# Nanobody variants against ribosomal protein bS6

The target was small ribosomal subunit protein bS6 from Candidatus Collierbacteria.

Target sequence: METQYELIALFPTKMNDIMAEKTLADLSKASKFKVVEVDKWGIKQLAYPIKKETKAYYLRLVIEGGDTKTLANSLKLDESLLRHLLVKSDAKVPAKKAVKVGKETK

Starting nanobody, numbered sequentially rather than by an antibody scheme: QVQLVQSGGGLVQAGGSLRLSCAASVRLSSFSLMGWYRQAPGKQRELVADIIIGGIAAYADSGKGRFTISRDNAKNTVYLQMNRLKPEDTAVYYCHAKYRGASGAEAWGQGTQVTVSS

Computed backbone of the complex, before any changes:
């Protein structure tokens, strides 16, 4: 079973979502990670500015099997990011989603 | 199943303050994201505030400058401090968490009523 990692990245809002996703996916794959899940959390107003930006586009990936040192270095060198977090995933997750599958109006 | 247990709601006059609490049955580091949503009668549930595992917080426009999300990792608890409350803030407030990992698992608190009278 491959170790999974949570990758959360914040991008400037001028970067479109397709380019942001491609940037993170490409960096992850170059570090030999498989992209397991992509969550587009969207644009949010930050509590405090980051690199003069008051808003950020949030993107979350779950990735596995790669070289975390290589990825961390690549993320640190990538000037297009406002912030990133790379953390190991907890293997103890609930078996069922909290989202109600049969009810789509929330 | 993780439990998110909410407290701190109630009735308050306009201009007042309330602090909502949400205690988790697991360490907060188990979640990639925690936050607060609200739902007023006849309206869709909307985000109020959230905070990611690394501590970066964000807010919806409706509470900007009045609401503060925070957490106490030692108590496995997330807070929403609501100041200068308005009648339009009247809603049921829900604590929400997304687990880390690929399961897509989420947890919701039981909801707490906040009523702001004029």
């Amino acid at each position: 079973m491959e170790t999974q990692y949570e990758l959360i990245a914040l991008f400037p809002t001028k970067m479109n979502d397709i380019m942001a996703e491609k940037t993170l996916a490409d960096l992850s794959k170059a570090s030999k990670f498989k992209v397991v899940e992509v969550d587009k959390w969207g644009i949010k107003q930050l509590a405090y500015p980051i690199k003069k930006e008051t808003k950020a586009y949030y993107l979350r990936l779950v990735i596995e099997g790669g070289d975390t040192k290589t990825l961390a270095n690549s993320l640190k060198l990538d000037e297009s990011l406002l912030r990133h977090l790379l953390v190991k995933s907890d293997a103890k997750v609930p078996a069922k989603k909290a989202v109600k599958v049969g009810k789509e109006t929330k | 199943q993780v439990q998110l247990v909410q407290s701190g709601g109630g009735l308050v006059q306009a201009g007042g303050s309330l602090r909502l609490s949400c205690a988790a049955s697991v360490r907060l580091s188990s979640f990639s994201l925690m936050g607060w949503y609200r739902q007023a009668p006849g309206k869709q549930r909307e985000l109020v505030a959230d905070i990611i595992i690394g501590g970066i917080a964000a807010y919806a426009d409706s509470g900007k400058g009045r609401f503060t999300i925070s957490r106490d990792n030692a108590k496995n608890t997330v807070y929403l401090q609501m100041n200068r409350l308005k009648p339009e803030d009247t809603a049921v407030y829900y604590c929400h968490a997304k687990y880390r990992g690929a399961s897509g698992a989420e947890a919701w608190g039981q909801g707490t009523q906040v009523t702001v009278s004029s």

Nothing was measured in a lab: every structure and outcome here was a computed prediction.

## CDR1 and CDR2 around target Trp41 and Lys44

Changing the binder's Leu33 to Gly and Ile52 to Val was predicted to destabilize the complex. Leu33, in CDR1, had rested against target Trp41, whereas glycine made no lasting contact. In CDR2, the shorter valine kept Trp41 but lost isoleucine's reach to target Tyr58 and Leu85. Both changes removed nonpolar surface from a hydrophobic patch, the likely cost. The starting design remained the running best.

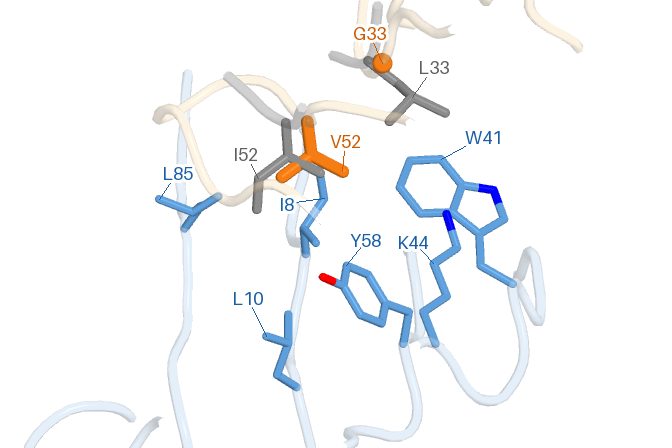
Ile52 to Val and Leu33 to Gly near target Trp41, Tyr58 and Leu85, with old side chains gray, new ones orange and target residues blue. Throughout, dashed lines are the polar contacts of just the one model drawn; a bond that most other predictions lack is treated as absent in the text.

A variant with Asp50 to Glu and Gly104 to Thr was expected to hurt badly. Binder Asp50 had formed a salt bridge with target Lys44, while Gly104 in CDR3 only grazed target Glu37. The variant could not be placed with confidence. Glutamate kept the charge, so its extra length may have spoiled the fit, though the threonine could also have been responsible.

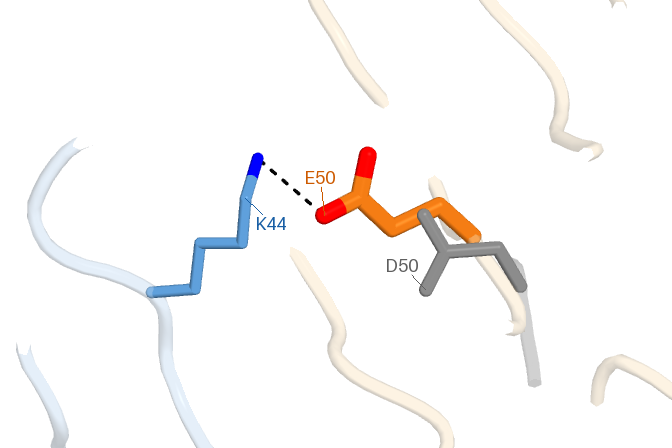
Asp50 to Glu beside target Lys44.

Ser30 to Thr with Ile52 to Lys was predicted to destabilize the complex severely. No reliable binding mode emerged. Binder Ser30 had held no stable contact, which made the lysine the likelier cause: it put a charge where isoleucine had nestled among target Trp41, Tyr58 and Leu85.

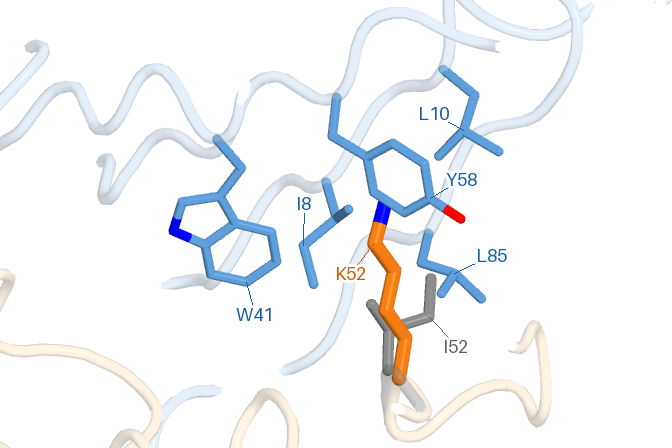
Ile52 to Lys near target Trp41, Tyr58 and Leu85, with the variant laid onto the earlier pose.

## Contacts along the target's strands

Together, Ser32 to Gly, Ile53 to Tyr and Gly101 to Leu were expected to hurt greatly. Binder Ser32 had touched target Glu6, Ile53 had lain against target Val87, and the backbone of Gly101 in CDR3 had hydrogen-bonded to target Glu6 and Arg60. A leucine might have crowded that close approach, but the variant's pose was too uncertain to separate the changes.

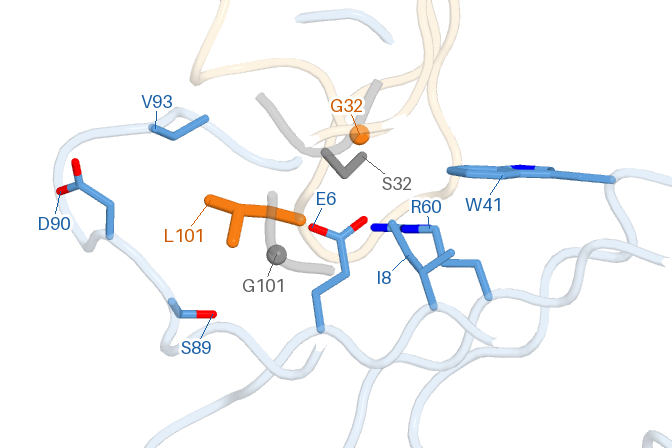
Gly101 to Leu and Ser32 to Gly near target Glu6, Trp41 and Arg60.

Strong destabilization was predicted for Leu33 to Phe with Tyr59 to Trp. Binder Tyr59 had joined target Gln45 through a backbone-to-backbone hydrogen bond and leaned on target Ala47, while Leu33 had met target Trp41. Either larger side chain could have disturbed the fit, although no trustworthy pose showed how.

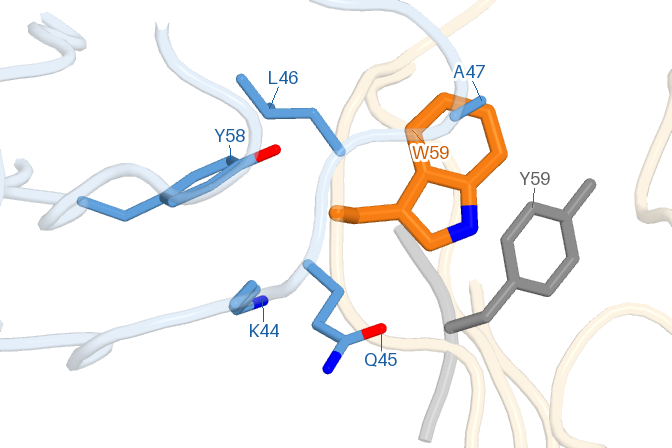
Tyr59 to Trp near target Gln45, Leu46 and Ala47, with the variant laid onto the earlier pose.

Lys98 to Tyr, Gly101 to Ser and Ala102 to Phe, all in CDR3, were expected to hurt substantially. Binder Lys98 had only brushed target Trp41, but Ala102 had sat against target Val62, next to Gly101 and its backbone bonds. The variant's placement was unreliable. Added bulk may have held this stretch of loop away from the target.

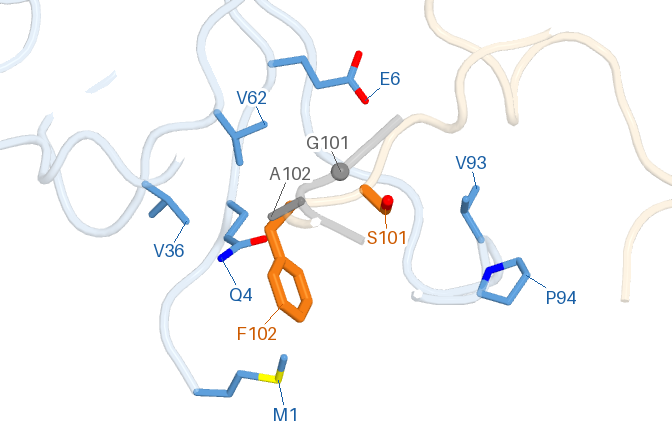
Gly101 to Ser and Ala102 to Phe near target Glu6, Val36 and Val62.

Pairing Leu33 to Ile with Asp50 to Gln was predicted to destabilize the complex sharply, and it left no dependable pose. Neutral glutamine could not reproduce the salt bridge to target Lys44. Isoleucine, branched closer to the backbone than leucine, may also have suited target Trp41 less well.

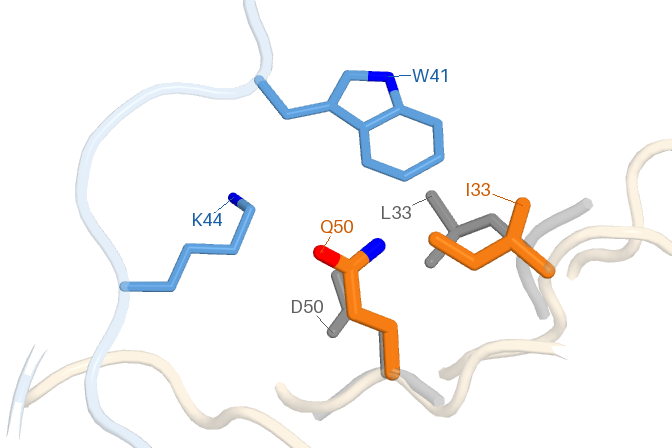
Asp50 to Gln and Leu33 to Ile beside target Lys44 and Trp41.

## The rim of the interface, from target Glu37 to Leu85

Ser103 to Asn with Gly104 to Phe was expected neither to help nor to hurt. Both CDR3 positions had been marginal and stayed so in a shifted pose: asparagine skimmed target Val93, and phenylalanine skimmed target Glu37 and Arg60. The ring apparently found room but little to grip. The starting design stayed the running best.

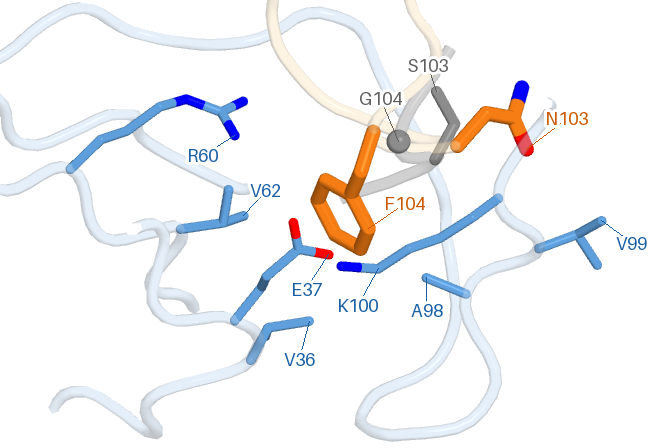
Gly104 to Phe and Ser103 to Asn near target Val36, Glu37 and Arg60.

The combination of Gly54 to Met and Ser103 to Lys was predicted to stabilize the complex. In CDR2, glycine had scarcely reached target Leu85, whereas methionine settled against target Ile8, His84 and Leu85. Its flexible, nonpolar chain plausibly covered hydrophobic surface that had gone unused. Lys103 added a backbone hydrogen bond to target Glu37, and framework Lys64 gained packing against target Gln45, so the credit could not be assigned to one change. This variant became the running best.

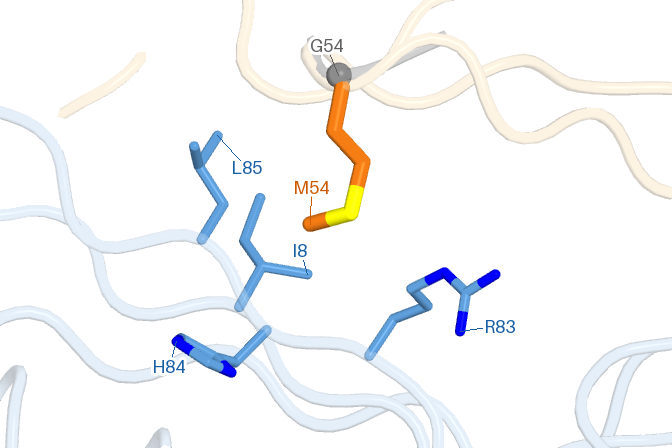
Gly54 to Met among target Ile8, Arg83, His84 and Leu85.

## The charged and aromatic residues near target Trp41

Ser32 to Glu, Asp50 to Lys and Ala102 to Asn were together expected to hurt severely. In the running best, these binder positions had contacted target Trp41, Lys44 and Val62, respectively. The variant had no credible pose. Charge reversal was the obvious suspect, since it set a lysine opposite Lys44, but the other changes also brought polar groups to nonpolar surfaces.

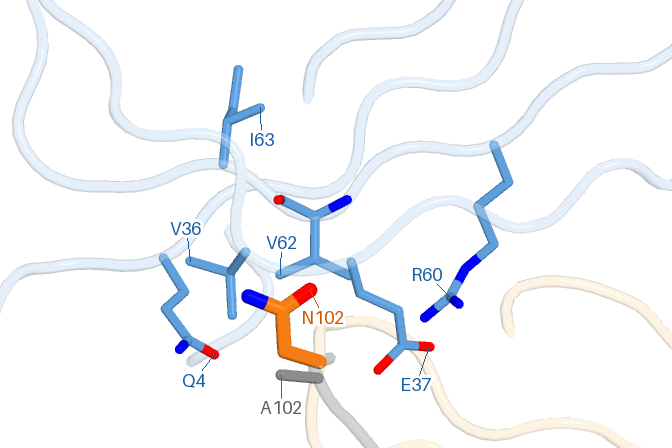
Ala102 to Asn near target Val36, Arg60 and Val62, with the variant laid onto the earlier pose.

Predicted stability was essentially unchanged by Ala57 to Ile with Lys98 to Arg. Isoleucine kept the backbone bond to target Ala47 and added packing there. Binder Lys98 had by then formed a salt bridge with target Asp39; arginine retained it, added one to target Glu37 and touched target Trp41. Like lysine, it lay near the positive target Arg60. The contacts did not explain the lack of gain, and neither change was carried forward.

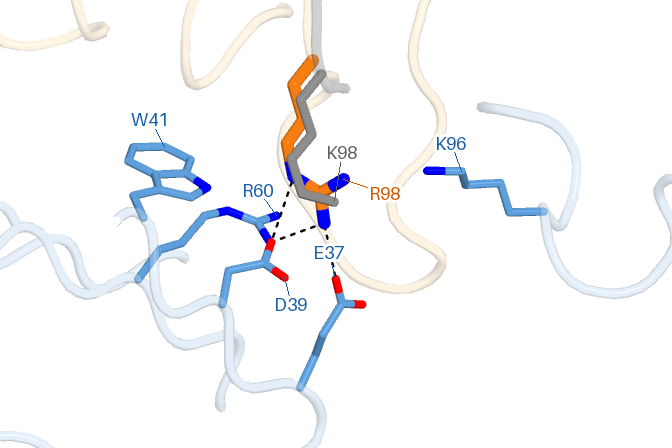
Lys98 to Arg among target Glu37, Asp39, Trp41 and Arg60.

## The CDR2 flank and the CDR3 loop

A variant carrying Ile56 to Phe, Tyr59 to Phe and Gly104 to Arg was predicted to destabilize the complex greatly. Phe56 kept target Leu10 and Arg83 but traded target Ile50 for Leu85. Phe59 kept its backbone bond and touched more of the target, and Arg104 lay against target Glu37 without a salt bridge. The pose moved, however: binder Met54 left target Ile8 and Leu85, and binder Ala57 lost its backbone bond to Ala47. The ring at position 56 may have displaced its neighbours, at a cost the new contacts did not repay.

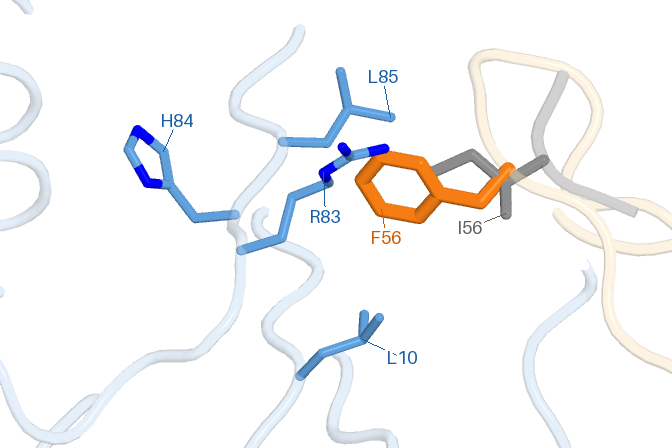
Ile56 to Phe near target Leu10, Arg83 and Leu85, with the old binder laid onto the new pose.

Leu33 to His, Gly101 to Leu and Lys103 to Arg were expected to hurt heavily. The binding mode became uncertain, as it had with each earlier replacement of binder Gly101, consistent with a need for glycine beside target Glu6 and Arg60. Still, histidine also put a more polar group against target Trp41, and the fate of position 103's backbone bond to Glu37 was unknown.

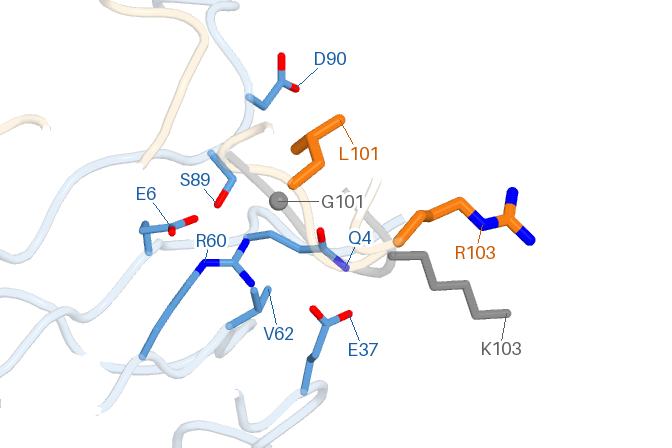
Gly101 to Leu and Lys103 to Arg near target Glu6, Glu37 and Arg60, with the variant laid onto the earlier pose.

A large destabilization was predicted for Ser32 to Thr, Ile56 to Leu and Ala102 to Gln. Threonine kept target Trp41 and added Glu6. Leucine kept target Leu10 and Ile50 but exchanged Arg83 for Tyr48, while glutamine gave up target Val62 for glancing contacts. As the pose shifted, binder Met54 came away from target Ile8. A poorer fit at position 56 or 102 could have accounted for the loss.

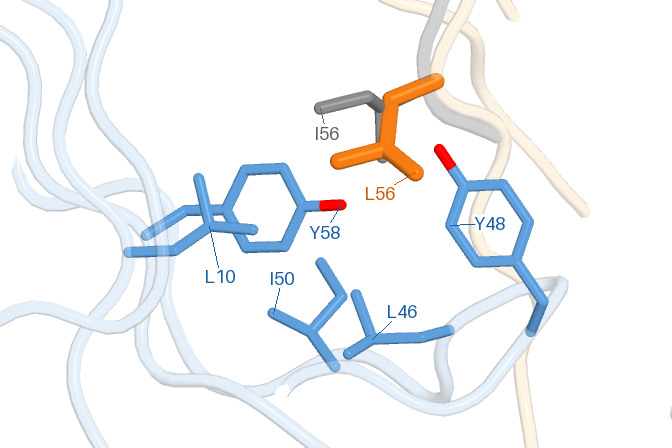
Ile56 to Leu near target Leu10, Tyr48 and Ile50, with the old binder laid onto the new pose.

Tyr59 to Ser, Lys103 to Ser and Gly104 to Arg were jointly expected to help. Ser59 preserved the backbone bond to target Gln45 without the ring's contact with Ala47. The restored Ser103 lost the bond to target Glu37 and rested on target Ala95. Arg104 now formed salt bridges with target Glu37 and Asp39, while binder Lys98 left Asp39 and the like-charged Arg60, and binder Ala102 left Val62. Better charge pairing was a plausible reason, although Arg104 had also appeared, without those bridges, in a much poorer variant. All three changes entered the running best.

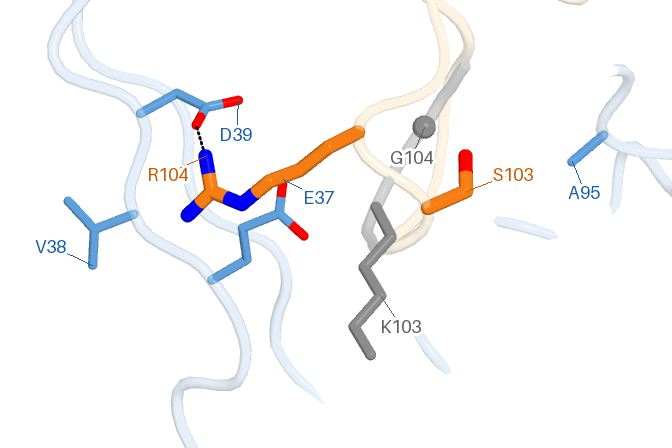
Gly104 to Arg and Lys103 to Ser near target Glu37, Asp39 and Ala95, with the old binder laid onto the new pose.

## CDR1 and the edge at target Lys44 to Ala47

Ser32 to Leu, Ser59 to Ile and Ala105 to Pro were expected to make little difference. Leucine extended from target Trp41 to Glu6, Ile8 and Arg60, and isoleucine regained Ala47 while keeping the backbone bond. Proline lost the contact with target Ala95, however, and in the shifted pose binder Arg100 and Arg104 lost packing against target Glu6 and Glu37, respectively. Gains and losses may have cancelled, and the running best stood.

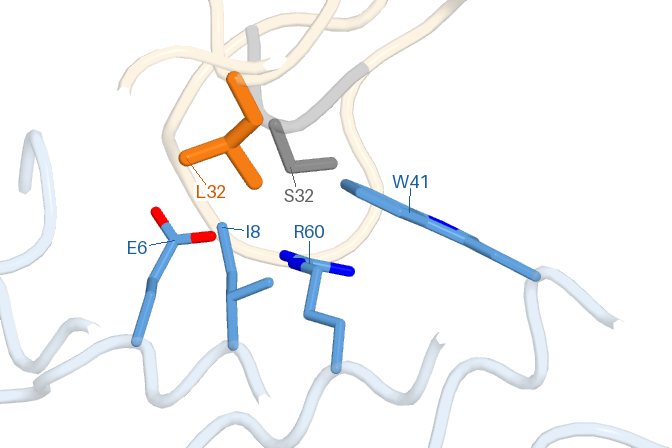
Ser32 to Leu among target Glu6, Ile8, Trp41 and Arg60.

Leu33 to Met with Ala58 to Ser was predicted to stabilize the complex. Both binder positions kept their partners, target Trp41 and Lys44, and binder Ile53 gained contact with target Leu85. Unbranched methionine may have adapted better to the tryptophan ring, or serine to its polar neighbour, but such similar contacts left the cause unclear. Both changes were kept.

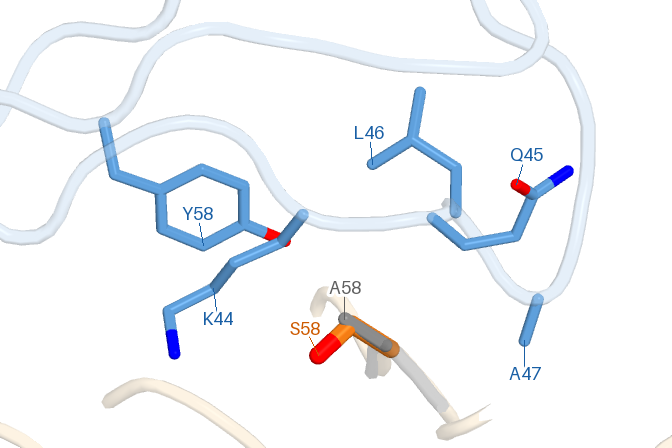
Ala58 to Ser near target Lys44, Gln45 and Tyr58.

## What the predictions favored on bS6

That variant was the best overall. It differed from the start by Leu33 to Met, Gly54 to Met, Ala58 to Ser, Tyr59 to Ser and Gly104 to Arg, and was predicted to form a much more stable complex, with a confidently modelled interface.

Final nanobody: QVQLVQSGGGLVQAGGSLRLSCAASVRLSSFSMMGWYRQAPGKQRELVADIIIMGIASSADSGKGRFTISRDNAKNTVYLQMNRLKPEDTAVYYCHAKYRGASRAEAWGQGTQVTVSS

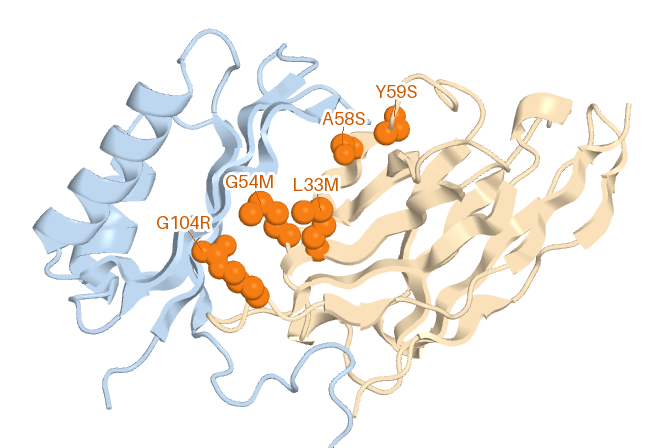
The whole final complex, with the target pale blue, the binder pale orange and side chains that differ from the start as orange spheres.

The predictions favored nonpolar side chains over the target's hydrophobic strand surface: methionine at binder position 33 and isoleucine at 52 against target Trp41, isoleucine at 53 and methionine at 54 against target Leu85, and isoleucine at 56 against target Leu10. Binder positions 57 and 59 supplied backbone bonds to target Ala47 and Gln45 and accepted several side chains.

Around that patch, the favored charges were aspartate at binder position 50 for target Lys44 and arginine at 104 for target Glu37 and Asp39. CDR3 also relied on Gly101 for backbone bonds to target Glu6 and Arg60, while its Tyr99 and Arg100, never varied, held target Val93, Pro94 and the Lys88 backbone.

Because changes always came in groups, the warnings were inferences. The predictions argued against replacing binder Asp50, Ile56 or Gly101, enlarging Ala102, shortening or charging Ile52, and putting glycine, isoleucine or a ring at position 33. Extra contacts gave no predicted benefit when they came with a shifted pose and losses elsewhere.